Biochemist: The residue that stands out at this site is a tyrosine on one of the target's strands, with three binder side chains gathered against it in the starting model. The target is a DUF4252 domain-containing protein from Flavobacteriaceae, possibly just one domain of it: MLKKILFTGFILLFISCGSSVESFYDAHKNDTNVTAVQVPKFMYSLLGNLSPEMNELIGNVSDIRYMNLPSSSSLRNQQINTEIDKITKSGYSDVFRKNNDNTRSLLSVKEQGNTIKQIILHNSNGSNNSLLYLKGNFDADKIRKMAETDDFSKFSNALDQKY

Our starting design is a 63-residue minibinder: GIELYEKIEGNILYLTVKSGDRLAELEFEKQPDGSYIFRKYKVELDKNGNPILELKTEGTQPN

Here is the predicted structure of the unmutated complex.
């Protein structure tokens, strides 16, 4: 009787969880040593004015979130990778994915027609994970062209250049 | 290109966005529950790296 009650409660929790970046953000934003920030909407125009390239990327953005998630164990790193993979396997298309033994660089987009609605950039190096999430209305050809020029991959490589 | 940098000093997270010859720095403050809230921003250096404008936040959002 007690086992049935616990099992039922456990199922309800999993059934109510959707796989989305917003749910992942909310689940992890208070974790030890995780940094999770949402860019305030009033900043979008300021950031867009940094360059024509930035305006092209975020001129139609509605949500910008950044996370840094340290991985203190291989289990933690695998858990984070698995959660992100679950999100991207639900309607995303990978623009590029580069996996090595303990590193990952992933750019994945969720499209509707010729419009990209969501962009995920995820980097993992075995001890740390960075995630950049953009929601909005993006031109698919422009985003794919920016990926060809390595503009997105530079975000992931620059995290430790400023101390 | 577009570059993103993170730096943490104490309870303040600095997120720097650089594109072309310009940059913006966003500051977030760590709360007791471990989450971060936006604090203020600074934008723009000239192409010689000298500050030409330093904006202070008049609060985190308009009243």
């Amino acid at each position: 009787m007690l086992k049935k009650i616990l099992f039922t409660g456990f199922i309800l929790l999993f059934i109510s969880c959707g796989s989305s970046v917003e749910s992942f953000y909310d689940a992890h934003k208070n974790d030890t040593n995780v940094t999770a920030v949402q860019v305030p909407k009033f900043m979008y125009s300021l950031l867009g004015n940094l360059s024509p390239e930035m305006n092209e990327l975020i001129g139609n953005v509605s949500d910008i979130r950044y996370m840094n998630l340290p991985s203190s164990s291989s289990l933690r790193n695998q858990q984070i990778n698995t959660e992100i993979d679950k999100i991207t396997k639900s309607g995303y298309s990978d623009v590029f994915r580069k996996n090595n033994d303990n590193t990952r660089s992933l750019l994945s987009v969720k499209e509707q027609g010729n419009t990209i609605k969501q962009i995920i950039l995820h980097n993992s190096n075995g001890s740390n994970n960075s995630l950049l999430y953009l929601k909005g209305n993006f031109d698919a050809d422009k985003i794919r062209k920016m990926a060809e020029t390595d503009d997105f991959s530079k975000f992931s490589n620059a995290l430790d250049q400023k101390y | 290109g577009i570059e993103l940098y993170e730096k943490i000093e104490g309870n303040i997270l600095y997120l720097t966005v650089k594109s072309g010859d310009r940059l913006a720095e966003l500051e977030f403050e760590k709360q007791p529950d471990g989450s971060y809230i936006f604090r203020k921003y600074k934008v723009e250096l000239d192409k010689n790296g000298n500050p030409i404008l330093e904006l202070k936040t008049e609060g985190t959002q308009p009243n």

Structural biologist: That tyrosine is the target's Y66, met by the binder's L4, E6 and L15. Every structure and outcome here is computed, a prediction rather than a measurement.

Biochemist: Suppose the first trial introduces E6→D + L26→V + F28→Y + Y36→Q into the binder. What happens?

Structural biologist: Predicted binding weakens sharply. Originally, E6 hydrogen-bonds to target Y66, while L26, F28 and Y36 cover target V39, M43, V37 and T35. The variant has no reliable placement, so I cannot tell which substitution does the damage.

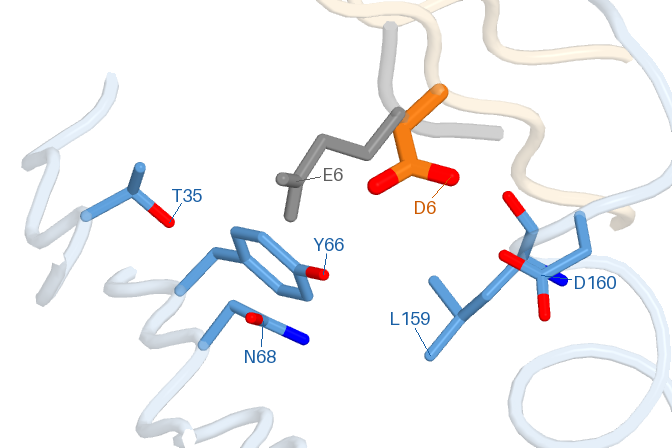
E6→D is overlaid on the earlier pose near target Y66 and N68, with the old side chain gray, the new one orange and target residues blue. Only one of the repeated predictions is pictured each time, with dashes for its possible hydrogen bonds; only those that persist from model to model count as bonds in the text.

Biochemist: Were the binder to carry E3→K + E6→I + I8→F + L13→M, how would it fare?

Structural biologist: Likely far worse than the incumbent, our best design so far. It docks differently: position 6 leaves target Y66 for M43, and positions 8 and 13 leave T35 for V37 and the P40 region. Isoleucine cannot make glutamate's hydrogen bond, which may contribute.

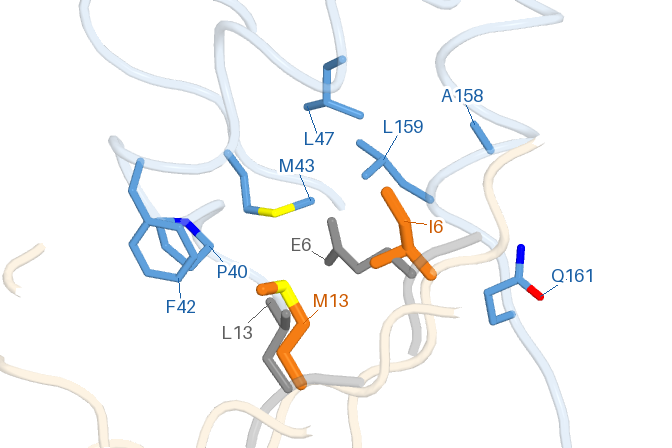
E6→I and L13→M are shown near target P40, F42 and M43, with the old binder overlaid on the new pose.

Biochemist: How would you describe the impact of Y36→T?

Structural biologist: Strongly negative, most likely. On the binder's fourth strand, tyrosine lies against target T35 and V37, whereas threonine keeps no lasting contact. It is probably too short, and new contacts elsewhere do not compensate.

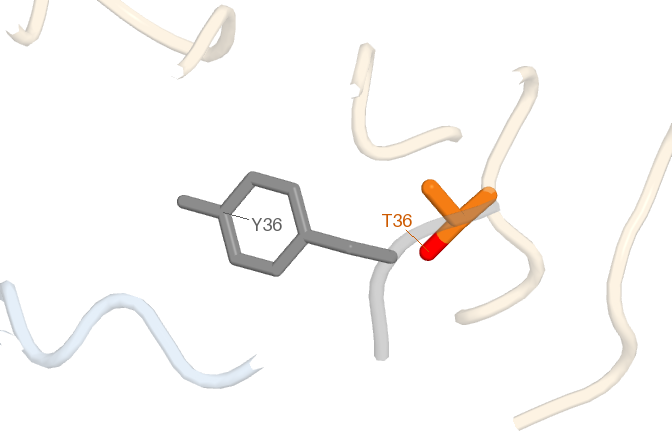
Y36→T is shown with the old binder overlaid on the new pose.

Biochemist: If we swap in I2→V + K7→E + A24→T + F28→Y, does the binder hold on differently?

Structural biologist: Yes, it is predicted to lose much of its hold. In the incumbent, I2 rests against target E53, M54 and L57, and A24 against L50. Shortening one and making the other polar could hurt, but without a trustworthy pose that is speculation.

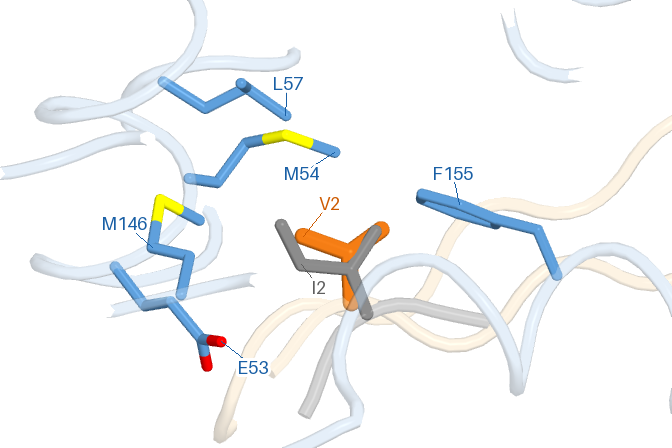
I2→V is overlaid on the earlier pose beside target E53, M54 and L57.

Biochemist: Suppose we introduce G49→D.

Structural biologist: Probably little change in predicted binding. Neither residue at this fifth-strand position engages the target consistently. We keep the starting design.

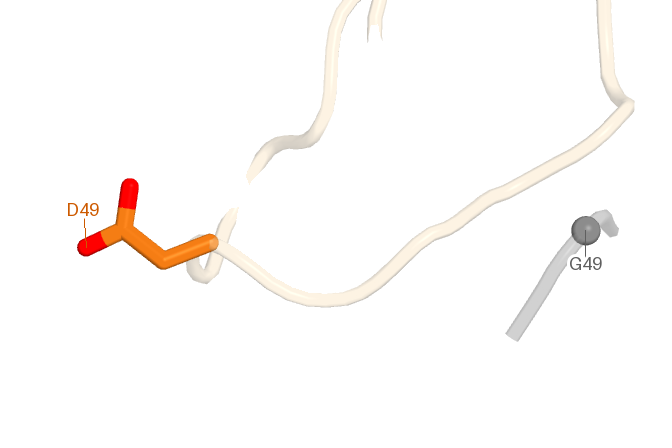
G49→D is shown with the old binder overlaid on the new pose.

Biochemist: How would a binder carrying K40→F fare?

Structural biologist: Likely better, and it becomes the incumbent. The fourth-strand lysine has no stable partner, but phenylalanine settles against target M43, L46 and L47. Covering that greasy helical surface with a nonpolar ring plausibly explains the gain. Binder F28 also picks up target V39.

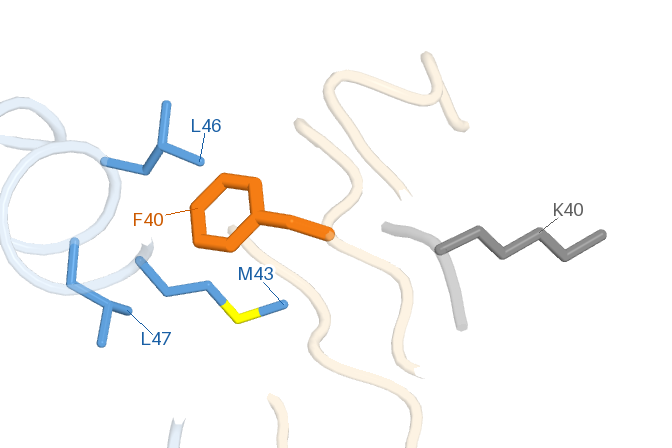
K40→F is shown against target M43, L46 and L47, with the old binder overlaid on the new pose.

Biochemist: What is the impact of Y5→Q + I8→M + L13→I + R22→I?

Structural biologist: Very negative, by prediction. Position 5 loses target Q161, position 13 loses Y66, and position 22 gives up L50, including a hydrogen bond to its backbone. M8 keeps the old contacts. The losses are too scattered to blame one substitution.

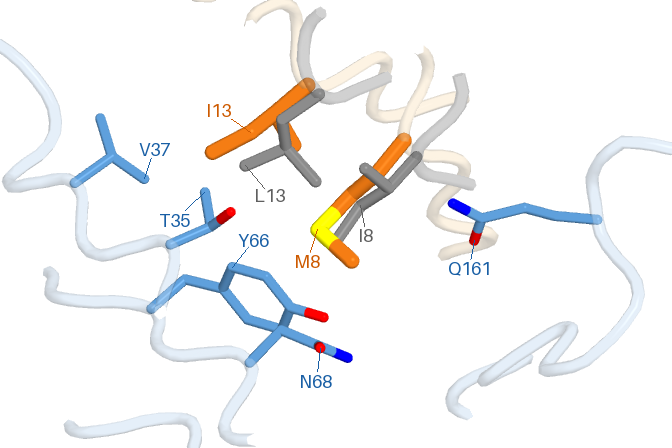
L13→I and I8→M are shown near target T35, V37, Y66 and N68.

Biochemist: Does swapping in T57→V change the hold?

Structural biologist: Not really, in the model. Valine keeps this fifth-strand contact with target F42 and adds L46, suiting the nonpolar surface. Contacts with target Q161 and Y163 drop away elsewhere, perhaps offsetting that. Threonine stays.

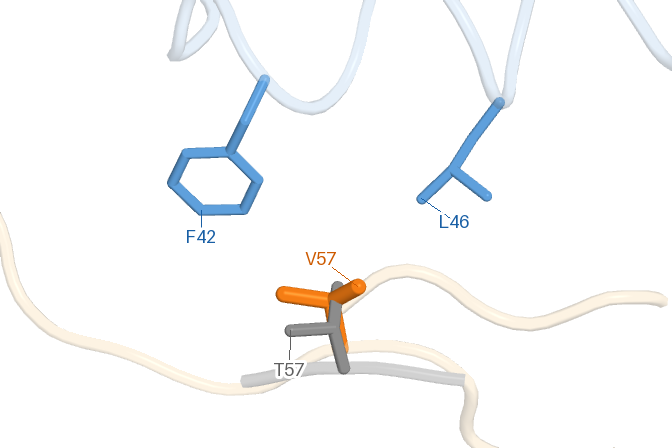
T57→V is shown beside target F42 and L46.

Biochemist: Suppose we make N48→D.

Structural biologist: Expect little change. The loop asparagine has no regular partner, and aspartate only grazes target K162, apparently too little for the opposite charges to matter.

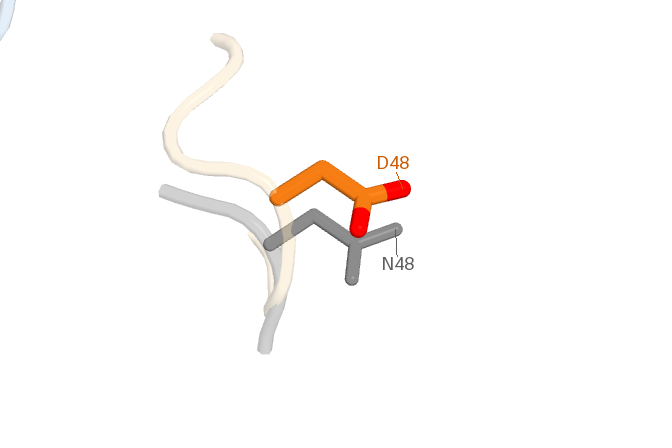
N48→D is shown in close-up.

Biochemist: Were it to carry K7→T + L26→A + R39→K + Q61→E, how would it compare?

Structural biologist: Likely on par, so the incumbent stands. Alanine surrenders the third-strand leucine's contacts with target V39, M43 and L47, and position 61 loses its hydrogen bond to the Q38 backbone. Meanwhile T7 meets target L159, and binder Y5 and T16 gain K162. These may balance, so L26 is not necessarily dispensable.

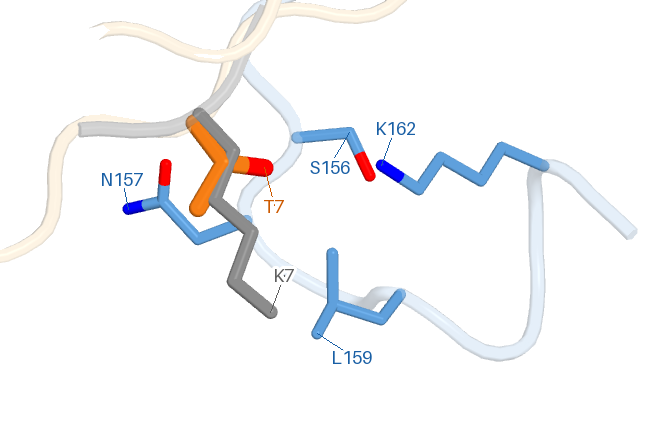
K7→T is shown near target L159 and K162.

Biochemist: How would you describe the effect of E6→R?

Structural biologist: Negligible, most likely, despite the charge reversal. On the first strand, glutamate hydrogen-bonds to target Y66 and S130; arginine bonds to Y66, N68 and the L159 backbone. I infer that a long polar side chain reaching Y66 matters more than its charge. We keep glutamate.

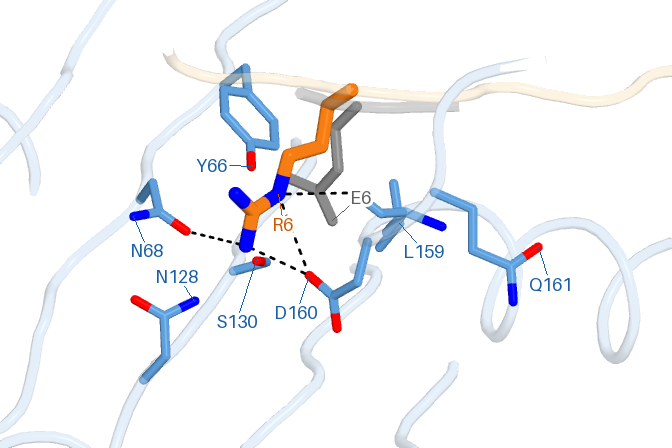
E6→R is shown among target Y66, N68, S130 and L159.

Biochemist: And if we swap in R22→Y?

Structural biologist: The predicted hold is the same. Tyrosine loses the hydrogen bond to target L50's backbone but lies against L50 and S51, so that bond seems replaceable. The incumbent stays.

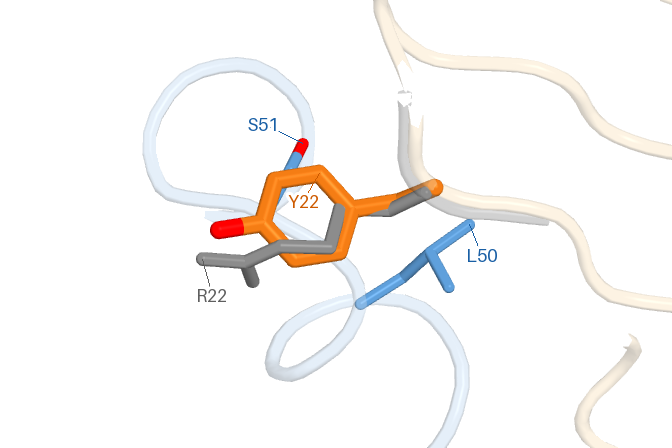
R22→Y is shown beside target L50 and S51.

Biochemist: Suppose we introduce E6→Y + I8→L + R22→Y + F28→H.

Structural biologist: Binding would probably weaken greatly. Y6 finds other partners but makes no hydrogen bond to target Y66, L8 only brushes T35, and H28 keeps V37 while losing V39 and P40. Since R22→Y is tolerated alone, suspicion falls on the other three.

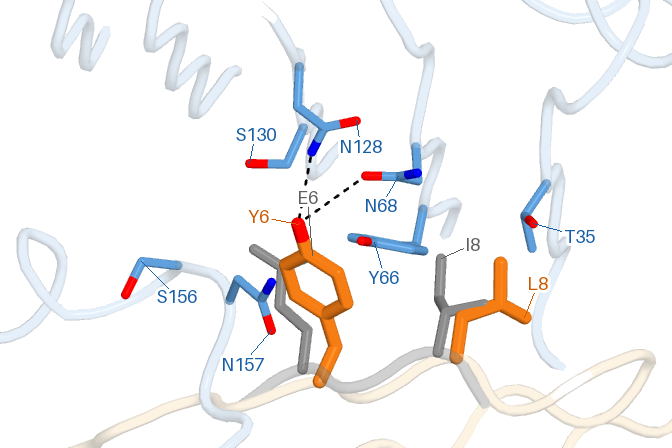
E6→Y and I8→L are shown near target T35, Y66 and N68.

Biochemist: How would E3→I + L4→A + E6→K + F28→T fare?

Structural biologist: Likely far worse. Position 3 loses target K154, although A4 still touches F155. K6 bonds to target N68 instead of Y66, and T28 retains only V37. Positions 6 and 28 again lose contacts together, so their effects remain entangled.

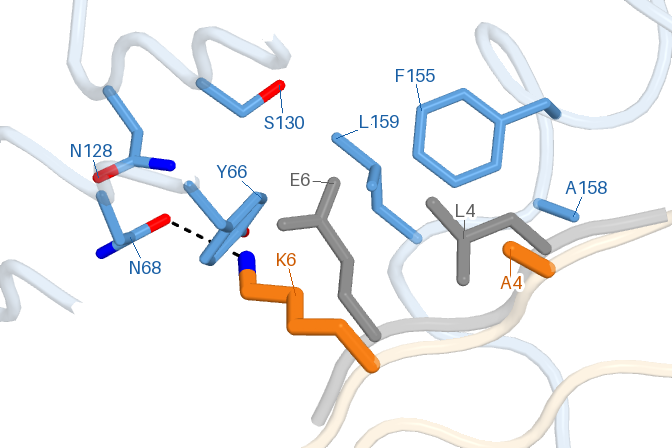
E6→K and L4→A are shown near target Y66, N68 and F155.

Biochemist: What impact does Q61→L have?

Structural biologist: Negligible, by prediction, and it is not kept. Leucine preserves this fifth-strand contact with target P40 but cannot hydrogen-bond to the Q38 backbone, suggesting that bond contributes little.

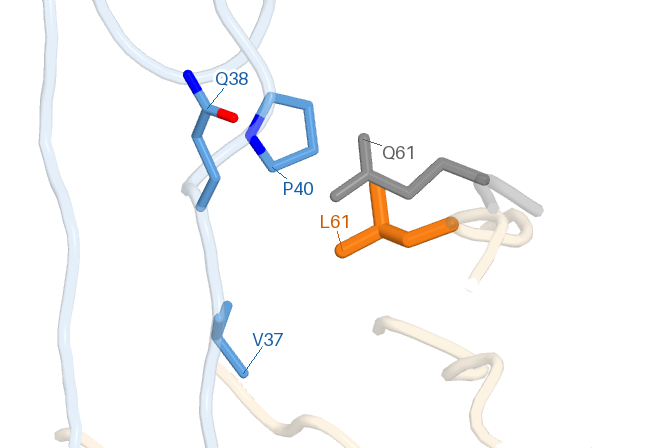
Q61→L is shown beside target Q38 and P40.

Biochemist: If we swap in G1→E + F28→M + L45→V + Q61→I, is the hold different?

Structural biologist: Yes, it is expected to be much weaker. Position 1 keeps its backbone bond to target E53, position 45 stays out of contact, and I61 behaves much like the tolerated leucine. M28 loses target V39 and P40, making the missing ring a suspect, though E1 also brings a like charge near E53.

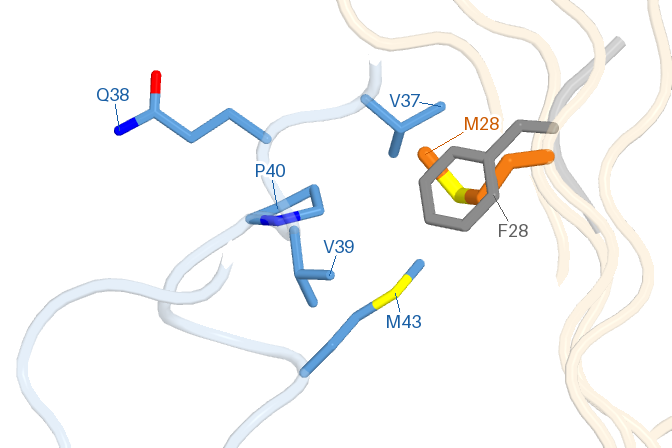
F28→M is shown near target V37, V39 and P40.

Biochemist: Suppose we introduce G1→S + R22→K + F38→Y + G59→R.

Structural biologist: Binding would likely improve, and this becomes the incumbent. On the fifth strand, R59 reaches target F42, which glycine does not; arginine's long, flat-tipped side chain suits an aromatic ring. Y38 keeps target P40 and F42 but loses M43, which binder F28 picks up. S1 retains the bond to target E53, and K22 still touches L50 without its backbone bond. No substitution is isolated, so the credit belongs to the set.

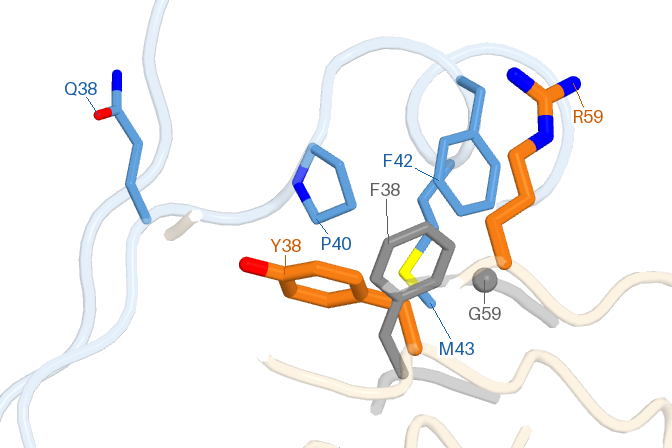
F38→Y and G59→R are shown near target P40, F42 and M43.

Biochemist: Were this incumbent to carry G49→D, how would it fare?

Structural biologist: Likely on par again. Glycine has no stable contact and aspartate merely skims target K162, so glycine stays.

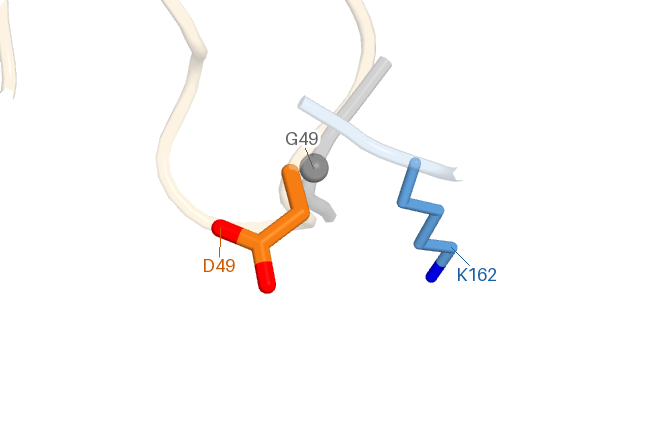
G49→D is shown near target K162.

Biochemist: Which design comes out best overall?

Structural biologist: The one carrying G1→S + R22→K + F38→Y + K40→F + G59→R. It has a confidently modelled interface and is predicted to bind far better than the start: SIELYEKIEGNILYLTVKSGDKLAELEFEKQPDGSYIYRFYKVELDKNGNPILELKTERTQPN

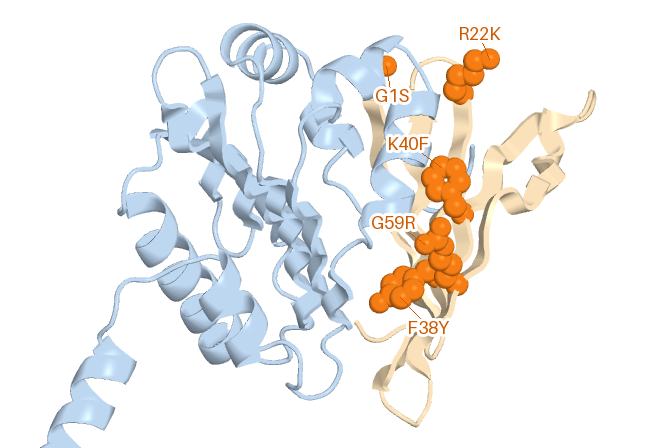
The final complex shows the target in pale blue, the binder in pale orange and the side chains that differ from the start as orange spheres.

Biochemist: So what does this target want from a binder?

Structural biologist: The predictions favor broad nonpolar coverage of its helices and neighboring strand. The clearest evidence is for two aromatic binder residues: F40 against target M43, L46 and L47, and Y36 against V37. Binder I2 and V17 cover the region around target M54, L4 meets F155, and Y38 and R59 meet F42. At position 6, the predictions favor glutamate or arginine, both hydrogen-bonding to target Y66.

They argue against shrinking Y36 to threonine. Replacing F28 also looks risky, since every variant doing so fares far worse, though always alongside other substitutions. Adding negative charge at peripheral positions 48 and 49 brings no predicted benefit.